User: The target is a bacterial HD-GYP domain-containing protein.

Target sequence: MKGESIPVEGRIVAVADVFDALTTTRPYKQPWSAEQAIGFLRENAGSHFDPAVVETFIARRGDIMAVMEQLRD

Starting nanobody sequence: QVQLQESGGGLVQAGGSLRLSCAASERTSSINAMGWFRQAPGREREFLAQILVDYGWTYYAESVKDRTTISRDNAKNTVYLEMNNLNADDTGIYFCAADRGYGNGESDNWDYWGQGTQVTVSS

This is the structural model for those sequences.
Amino acid sequence: MKGESIPVEGRIVAVADVFDALTTTRPYKQPWSAEQAIGFLRENAGSHFDPAVVETFIARRGDIMAVMEQLRD
Amino acid sequence: QVQLQESGGGLVQAGGSLRLSCAASERTSSINAMGWFRQAPGREREFLAQILVDYGWTYYAESVKDRTTISRDNAKNTVYLEMNNLNADDTGIYFCAADRGYGNGESDNWDYWGQGTQVTVSS
Repeated sequence: MKGESIPVEGRIVAVADVFDALTTTRPYKQPWSAEQAIGFLRENAGSHFDPAVVETFIARRGDIMAVMEQLRD
Repeated sequence: QVQLQESGGGLVQAGGSLRLSCAASERTSSINAMGWFRQAPGREREFLAQILVDYGWTYYAESVKDRTTISRDNAKNTVYLEMNNLNADDTGIYFCAADRGYGNGESDNWDYWGQGTQVTVSS
């Protein structure tokens, strides 16, 4: 899936989905810390995510994750 | 059971490169991450790199990320580790690991391990 074919709002949600997957607690497993997950997003920004979209997510993480939790139903 | 088989170890000259491969006995939908660790004699196992198998996304230890690449071949359930500009501190046993979760750089958080392959860097 190419980043340029997805609206910016959809690209932010894709970044948030990855962050959520990494940091979600699973039975018998330690999740990634938020710091590890943020580092991971930044490392992969040039190849999989627009760096600007990643930085927008990082800056607004709390608000974005709260909205996503409300919409998860 | 997933079985992991490393190859590509051996003697390498300082300044040189290594390329290791790790074949999983089968690809299953339950494996989400594969990665590489290493262990020098008398030291704890050190995280090097991992890849999230379905996404292709990578994560590297800060100490080696400038000279290290992890990659995959999903058709064969094989991952590769390439490391350049080797020095004596890179000598050790290199282990492949696989995880049903998403790894995270902690050795006790990985479900499956290979037997390891020795890499020795000579000057």

Expert: Structures and binding effects alike are computed, not measured, and may be mistaken.

User: The first trial makes Y102F and N104I in the binder's CDR3, numbering sequentially along each chain. What happens?

Expert: The starting design has no reliable placement on the target, so the contacts of its Tyr102 and Asn104 are unknown. The variant scores below it and is not reliably placed either. Both swaps remove polar groups, but there are no contacts to explain the drop.

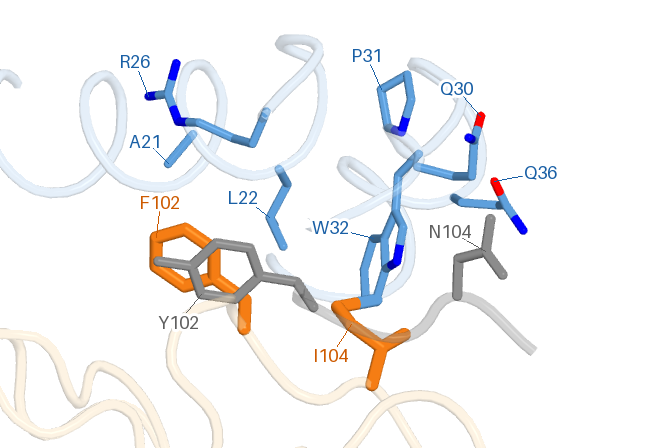
Y102F and N104I, with old side chains in gray, new ones in orange and target residues, including Leu22, Gln30 and Trp32, in blue. In every panel, a dashed line is a polar contact in that particular model; the discussion ignores those that don't recur across predictions.

User: What about Y102W alone?

Expert: This puts a larger aromatic ring in place of the same tyrosine. It scores about level with the start, which remains the running best, and the placement is still uncertain.

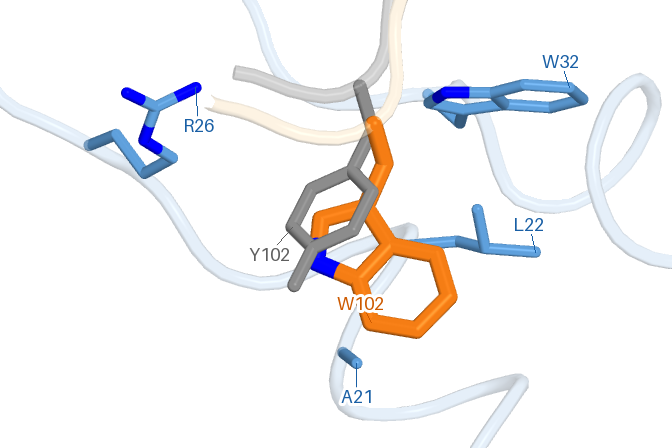
Y102W with target Ala21, Leu22, Arg26 and Trp32.

User: And Y102W together with L52R in CDR2?

Expert: Binder Leu52, like Tyr102, has no known contacts. The calculation favors this pair, and it becomes the running best. A defined pose emerges, with Trp102 against target Val18, Ala21, Leu22 and Phe40, a hydrophobic patch that plausibly suits a broad indole ring. Since Y102W alone makes no difference, Arg52 matters in this combination, yet it has no consistent target contact to explain why.

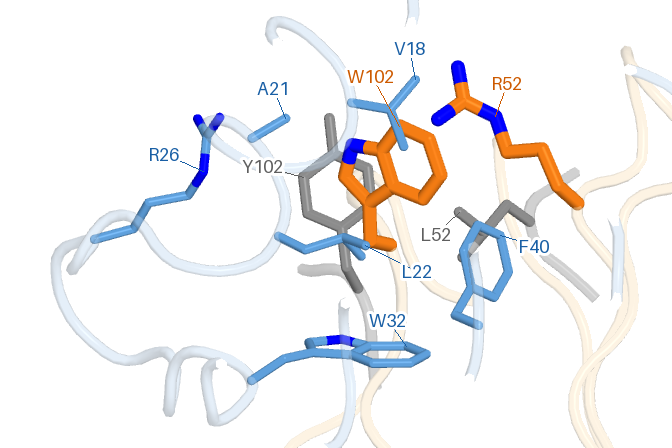
Y102W and L52R, with target residues including Val18, Ala21, Leu22 and Phe40.

User: From that design, how do G56A, D99Y and G103D fare?

Expert: Binder Gly56 in CDR2 grazes target His48. In CDR3, Asp99 forms a salt bridge with target Lys29, and Gly103 has a backbone hydrogen bond to target Trp32. The trial scores far below the running best and loses its defined pose. Tyrosine cannot keep the charge pair, and side chains at the glycines may crowd the loops, though these effects cannot be separated.

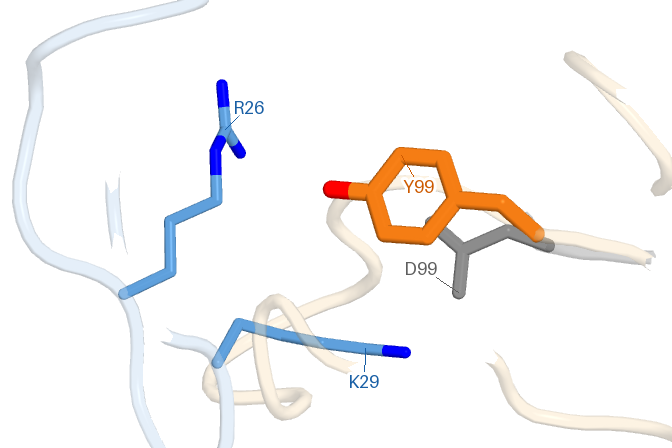
D99Y overlaid on the earlier design's pose, with target Arg26 and Lys29.

User: What do W57D and N104V do?

Expert: Binder Trp57 in CDR2 lies against target Val18, Phe40, Asn44, His48 and Phe49, and hydrogen-bonds to that histidine. Binder Asn104 hydrogen-bonds to the target backbone at Gln30 and Pro31 and rests on target Trp32. The calculation strongly disfavors the pair, giving no dependable pose. Aspartate probably suits the largely nonpolar patch poorly, and valine's side chain cannot make the amide's hydrogen bonds.

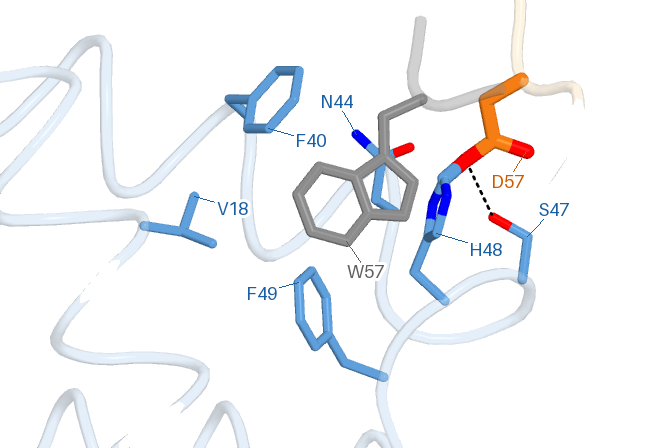
W57D with target Val18, Phe40, Asn44, His48 and Phe49.

User: How about N104I with E106D, both in CDR3?

Expert: Binder Asn104 holds those bonds to the target backbone, while Glu106 leans on target Gln36. This variant scores far below the running best and cannot be placed with confidence. Losing the amide is a plausible cause, although the shorter acid at 106 is not tested separately.

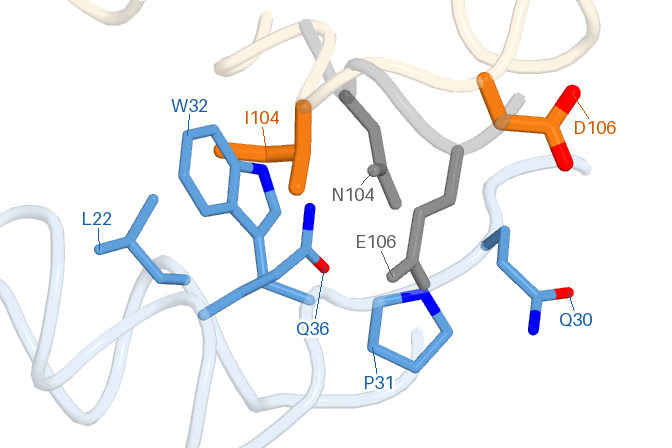
N104I and E106D overlaid on the earlier pose, with target Gln30, Pro31, Trp32 and Gln36.

User: What if two glycines become aspartate, G56D and G103D?

Expert: Binder Gly56 sits at the edge of target His48, and Gly103 bonds through its backbone to target Trp32. The swaps are heavily disfavored, and the pose becomes uncertain. Glycine allows tight turns and close approaches, so either site may lack room for a charged side chain.

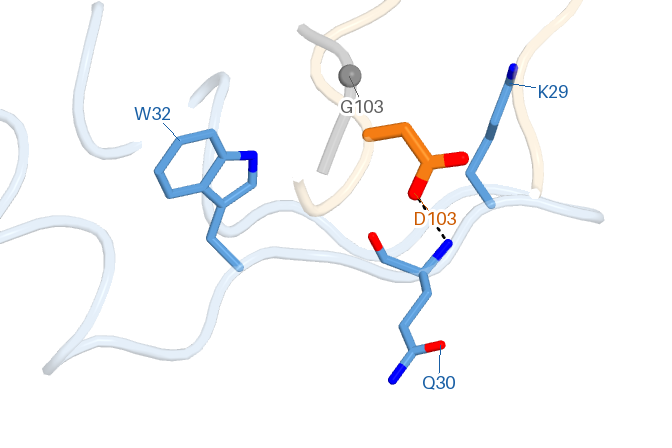
G103D with target Lys29, Gln30 and Trp32.

User: The next trial combines Y55F, W102I and E106P. How does it score?

Expert: Binder Tyr55 in CDR2 has a backbone hydrogen bond to target His48, Trp102 covers the hydrophobic patch, and Glu106 meets target Gln36. The combination scores far below the running best, with no settled placement. Isoleucine may be too small to replace the indole, and proline at 106 may distort the loop, but no single swap can be blamed.

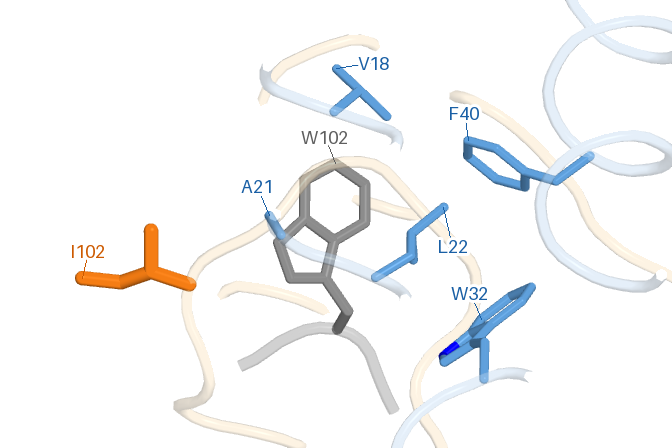
W102I overlaid on the earlier pose, with target Val18, Ala21, Leu22, Trp32 and Phe40.

User: And W57M, Y59R and E106D?

Expert: Binder Trp57 covers the surface around target His48, Tyr59 in CDR2 rests against target Trp32 and Phe40, and Glu106 touches target Gln36. This trial scores above the running best, so all three swaps carry forward.

Met57 fits against target Phe40, Asn44, His48 and Phe49, while Arg59 lies along target Trp32, Gln36 and Phe40. Asp106 hydrogen-bonds to target Gln36, and binder Ser107 gains contact with target Gln30. The flexible side chains may follow this surface better than rigid rings, and the new hydrogen bond may help, but the credit belongs to the set.

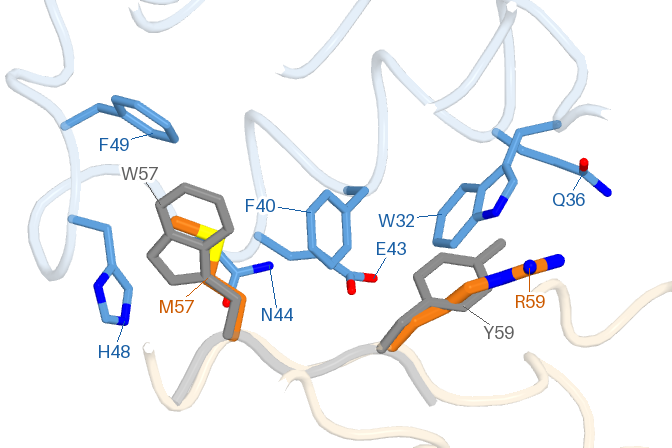
W57M and Y59R with target Trp32, Gln36, Phe40, Asn44, His48 and Phe49.

User: What does G105P do in CDR3?

Expert: Binder Gly105 has no lasting contact with the target. Proline is favored by the calculation and joins the running best. Its ring nestles against target Trp32 and Gln36. Binder Arg59 also reaches target Gly39 and Glu43, forming a salt bridge with the glutamate, while binder Ser107 and Asn109 lose their packing against target Gln30 and Lys29, respectively. Proline probably helps by adding nonpolar surface and restricting the loop to a suitable shape.

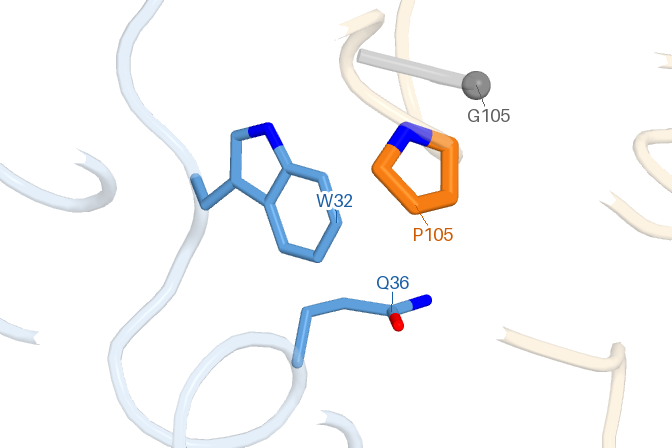
G105P with target Trp32 and Gln36.

User: What follows from R59L, W102M and N104G?

Expert: Besides its packing, binder Arg59 pairs with target Glu43 and hydrogen-bonds to target Gln36. Binder Trp102 now touches target Trp32 as well as the hydrophobic patch, and Asn104 bonds to the target backbone. The variant scores far below the running best and has no trustworthy pose. It gives up a charge, a broad ring and an amide at once, and any of those losses could matter.

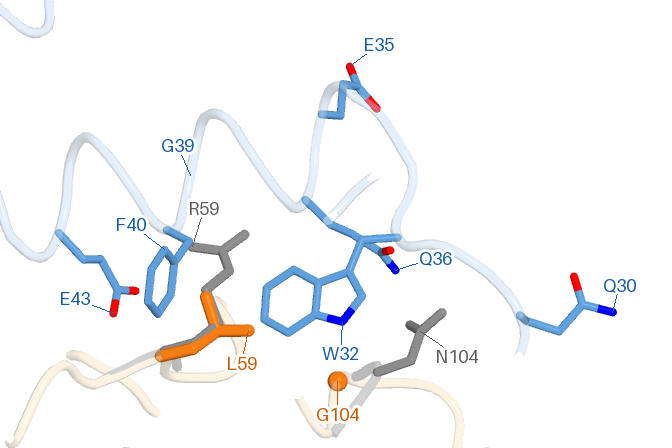
R59L and N104G with target Gln30, Trp32, Gln36, Phe40 and Glu43.

User: How do M57Q and T58M in CDR2 compare?

Expert: Binder Met57 contacts target Phe40, Asn44, His48 and Phe49, and Thr58 makes a backbone hydrogen bond to target Asn44. The calculation disfavors these swaps by a wide margin, leaving the placement unresolved. Glutamine is close to methionine in size but may be too polar beside two phenylalanines. Replacing the branched threonine could also shift the backbone.

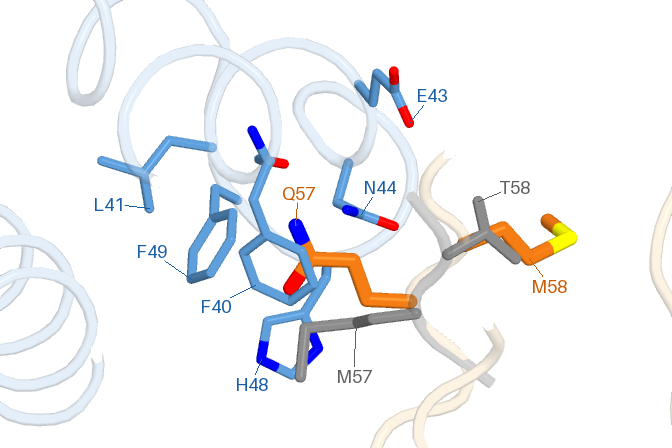
M57Q and T58M overlaid on the earlier pose, with target Phe40, Asn44, His48 and Phe49.

User: What about Y55K by itself?

Expert: In the running best, binder Tyr55 no longer keeps a steady hold on the target. The lysine variant scores above that design and replaces it. Lys55 makes a backbone hydrogen bond to target His48, and binder Arg59 trades its packing against target Glu43 for a backbone hydrogen bond, keeping the salt bridge. The lysine forms no salt bridge with the target, so the benefit may come from a small adjustment of CDR2.

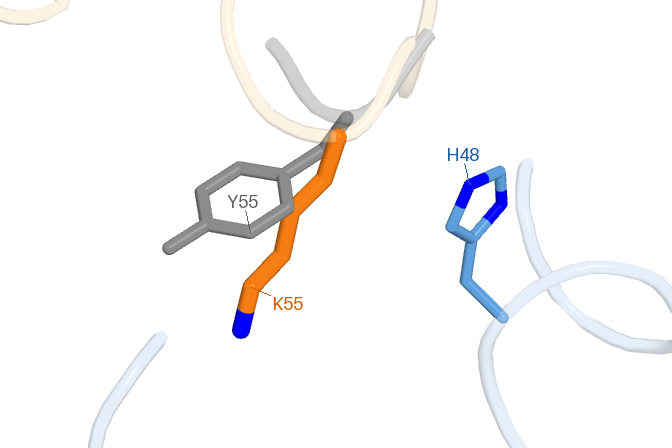
Y55K with target His48.

User: M57W and R59Y restore two starting residues. What is the result?

Expert: Binder Met57 sits by target Phe40 and Phe49, while Arg59 stretches from target Trp32 to Glu43. The pair scores below the running best, though it keeps a defined pose.

Trp57 regains target Val18 and the hydrogen bond to target His48. Tyr59 retains much of the packing but cannot form a salt bridge, and binder Lys65 pairs with target Glu43 instead. Binder Lys55 loses its bond to target His48, and binder Trp102 and Asp106 lose packing against target Trp32 and Gln36, respectively. The rings seem to fit locally at a cost elsewhere.

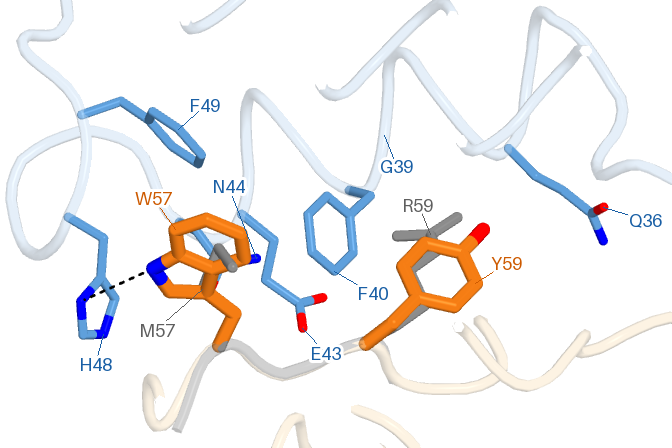
R59Y and M57W with target Gln36, Phe40, Glu43, His48 and Phe49.

User: And G103Y with D106N?

Expert: Binder Gly103 now only brushes target Trp32, and Asp106 touches and hydrogen-bonds to target Gln36. This trial is strongly disfavored, with no clear pose. Asparagine can still form hydrogen bonds, which casts suspicion on the bulky tyrosine, although the lost charge could also count.

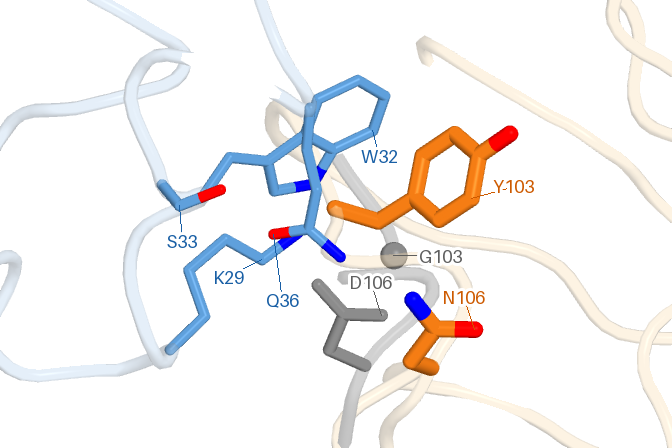
D106N and G103Y with target Lys29, Trp32, Ser33 and Gln36.

User: What happens with G101R and G103E in CDR3?

Expert: Binder Gly101 has no persistent target contact, and Gly103 has just its light touch on target Trp32. The result scores far below the running best and lacks a reliable placement. Every trial replacing Gly103 has fallen sharply, suggesting that the loop needs its small size or flexibility, but each includes other swaps.

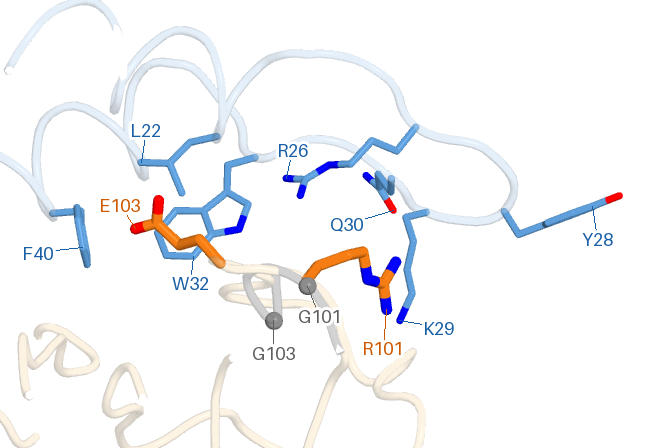
G103E and G101R overlaid on the earlier pose, with target Arg26, Tyr28, Lys29, Gln30 and Trp32.

User: How does D99N fare alone?

Expert: Binder Asp99 forms the salt bridge with target Lys29. The calculation heavily disfavors the swap and no longer settles on a pose. Asparagine keeps nearly the same shape without the negative charge, so this single change points to the charge pair as important for predicted binding.

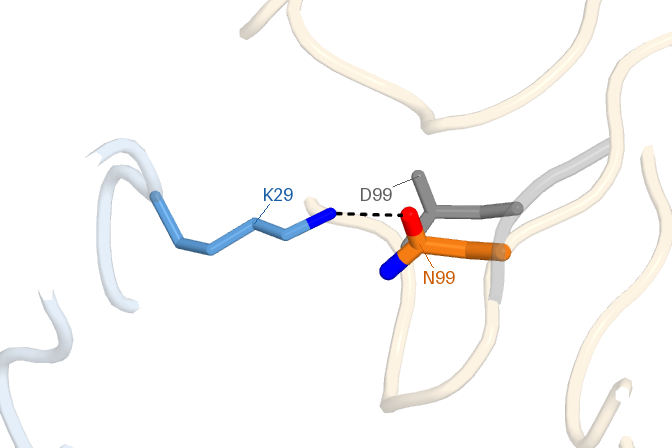
D99N with target Lys29.

User: And D99N combined with N104A?

Expert: Binder Asp99 pairs with target Lys29, while Asn104 bonds to the backbone of target Gln30 and Pro31. This too scores far below the running best, without a dependable pose. Alanine cannot make those side-chain bonds, but D99N alone already causes a large drop, so little is learned about position 104.

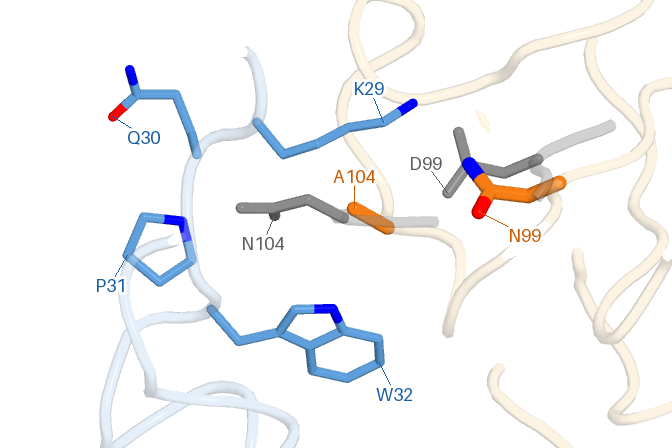
N104A and D99N with target Lys29, Gln30, Pro31 and Trp32.

User: What does W110D do?

Expert: Binder Trp110 in CDR3 makes only glancing contact with target Lys29. Aspartate is strongly disfavored, and the placement becomes uncertain. So slight a contact does not explain the drop. The tryptophan may support the loop's own shape, which a small acid could not do, even near a lysine.

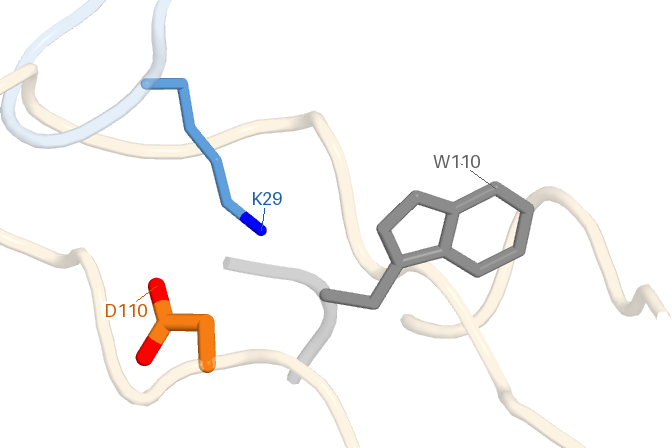
W110D overlaid on the earlier pose, with target Lys29.

User: Which design is best overall?

Expert: It is the one carrying L52R, Y55K, W57M, Y59R, Y102W, G105P and E106D. It scores far above the start, and its predicted interface is moderately confident.

Final sequence: QVQLQESGGGLVQAGGSLRLSCAASERTSSINAMGWFRQAPGREREFLAQIRVDKGMTRYAESVKDRTTISRDNAKNTVYLEMNNLNADDTGIYFCAADRGWGNPDSDNWDYWGQGTQVTVSS

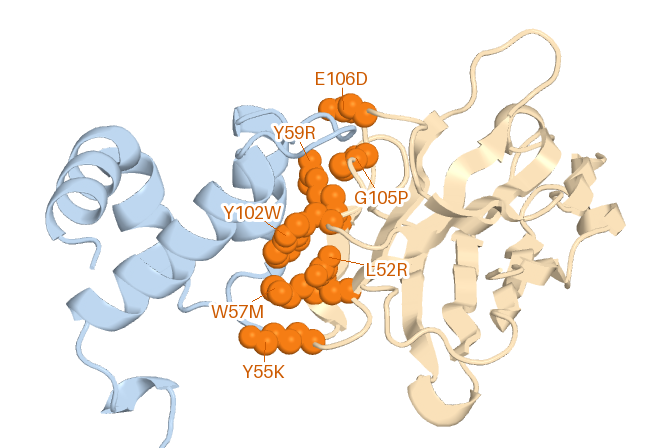
The whole final complex, with the target in pale blue, the binder in pale orange and side chains that differ from the start as orange spheres.

User: What does this target want from a binder?

Expert: The predictions favor nonpolar packing around target Trp32 and Phe40, flanked by complementary charges. In CDR3, that means a broad tryptophan at 102 over target Val18, Ala21 and Leu22, and proline at 105 against target Trp32. Binder Asn104 supplies an amide for the target backbone, and Asp106 a short hydrogen-bonding partner for target Gln36. An acid at 99 is favored opposite target Lys29, which also pairs with binder Asp111.

In CDR2, the predictions favor flexible, nonpolar methionine at 57 together with arginine at 59, long enough to pack and reach target Glu43. Backbone hydrogen bonds from binder Lys55, Thr58 and framework Tyr60 line this side. Arg52 is worth keeping, though its role is unexplained.

The clearest things to avoid are neutralizing binder Asp99 and turning Trp110 into aspartate. With less certainty, because the swaps come in groups, the predictions also disfavor strongly polar residues at binder position 57, smaller ones at 102, any side chain at 103 and loss of the amide at 104.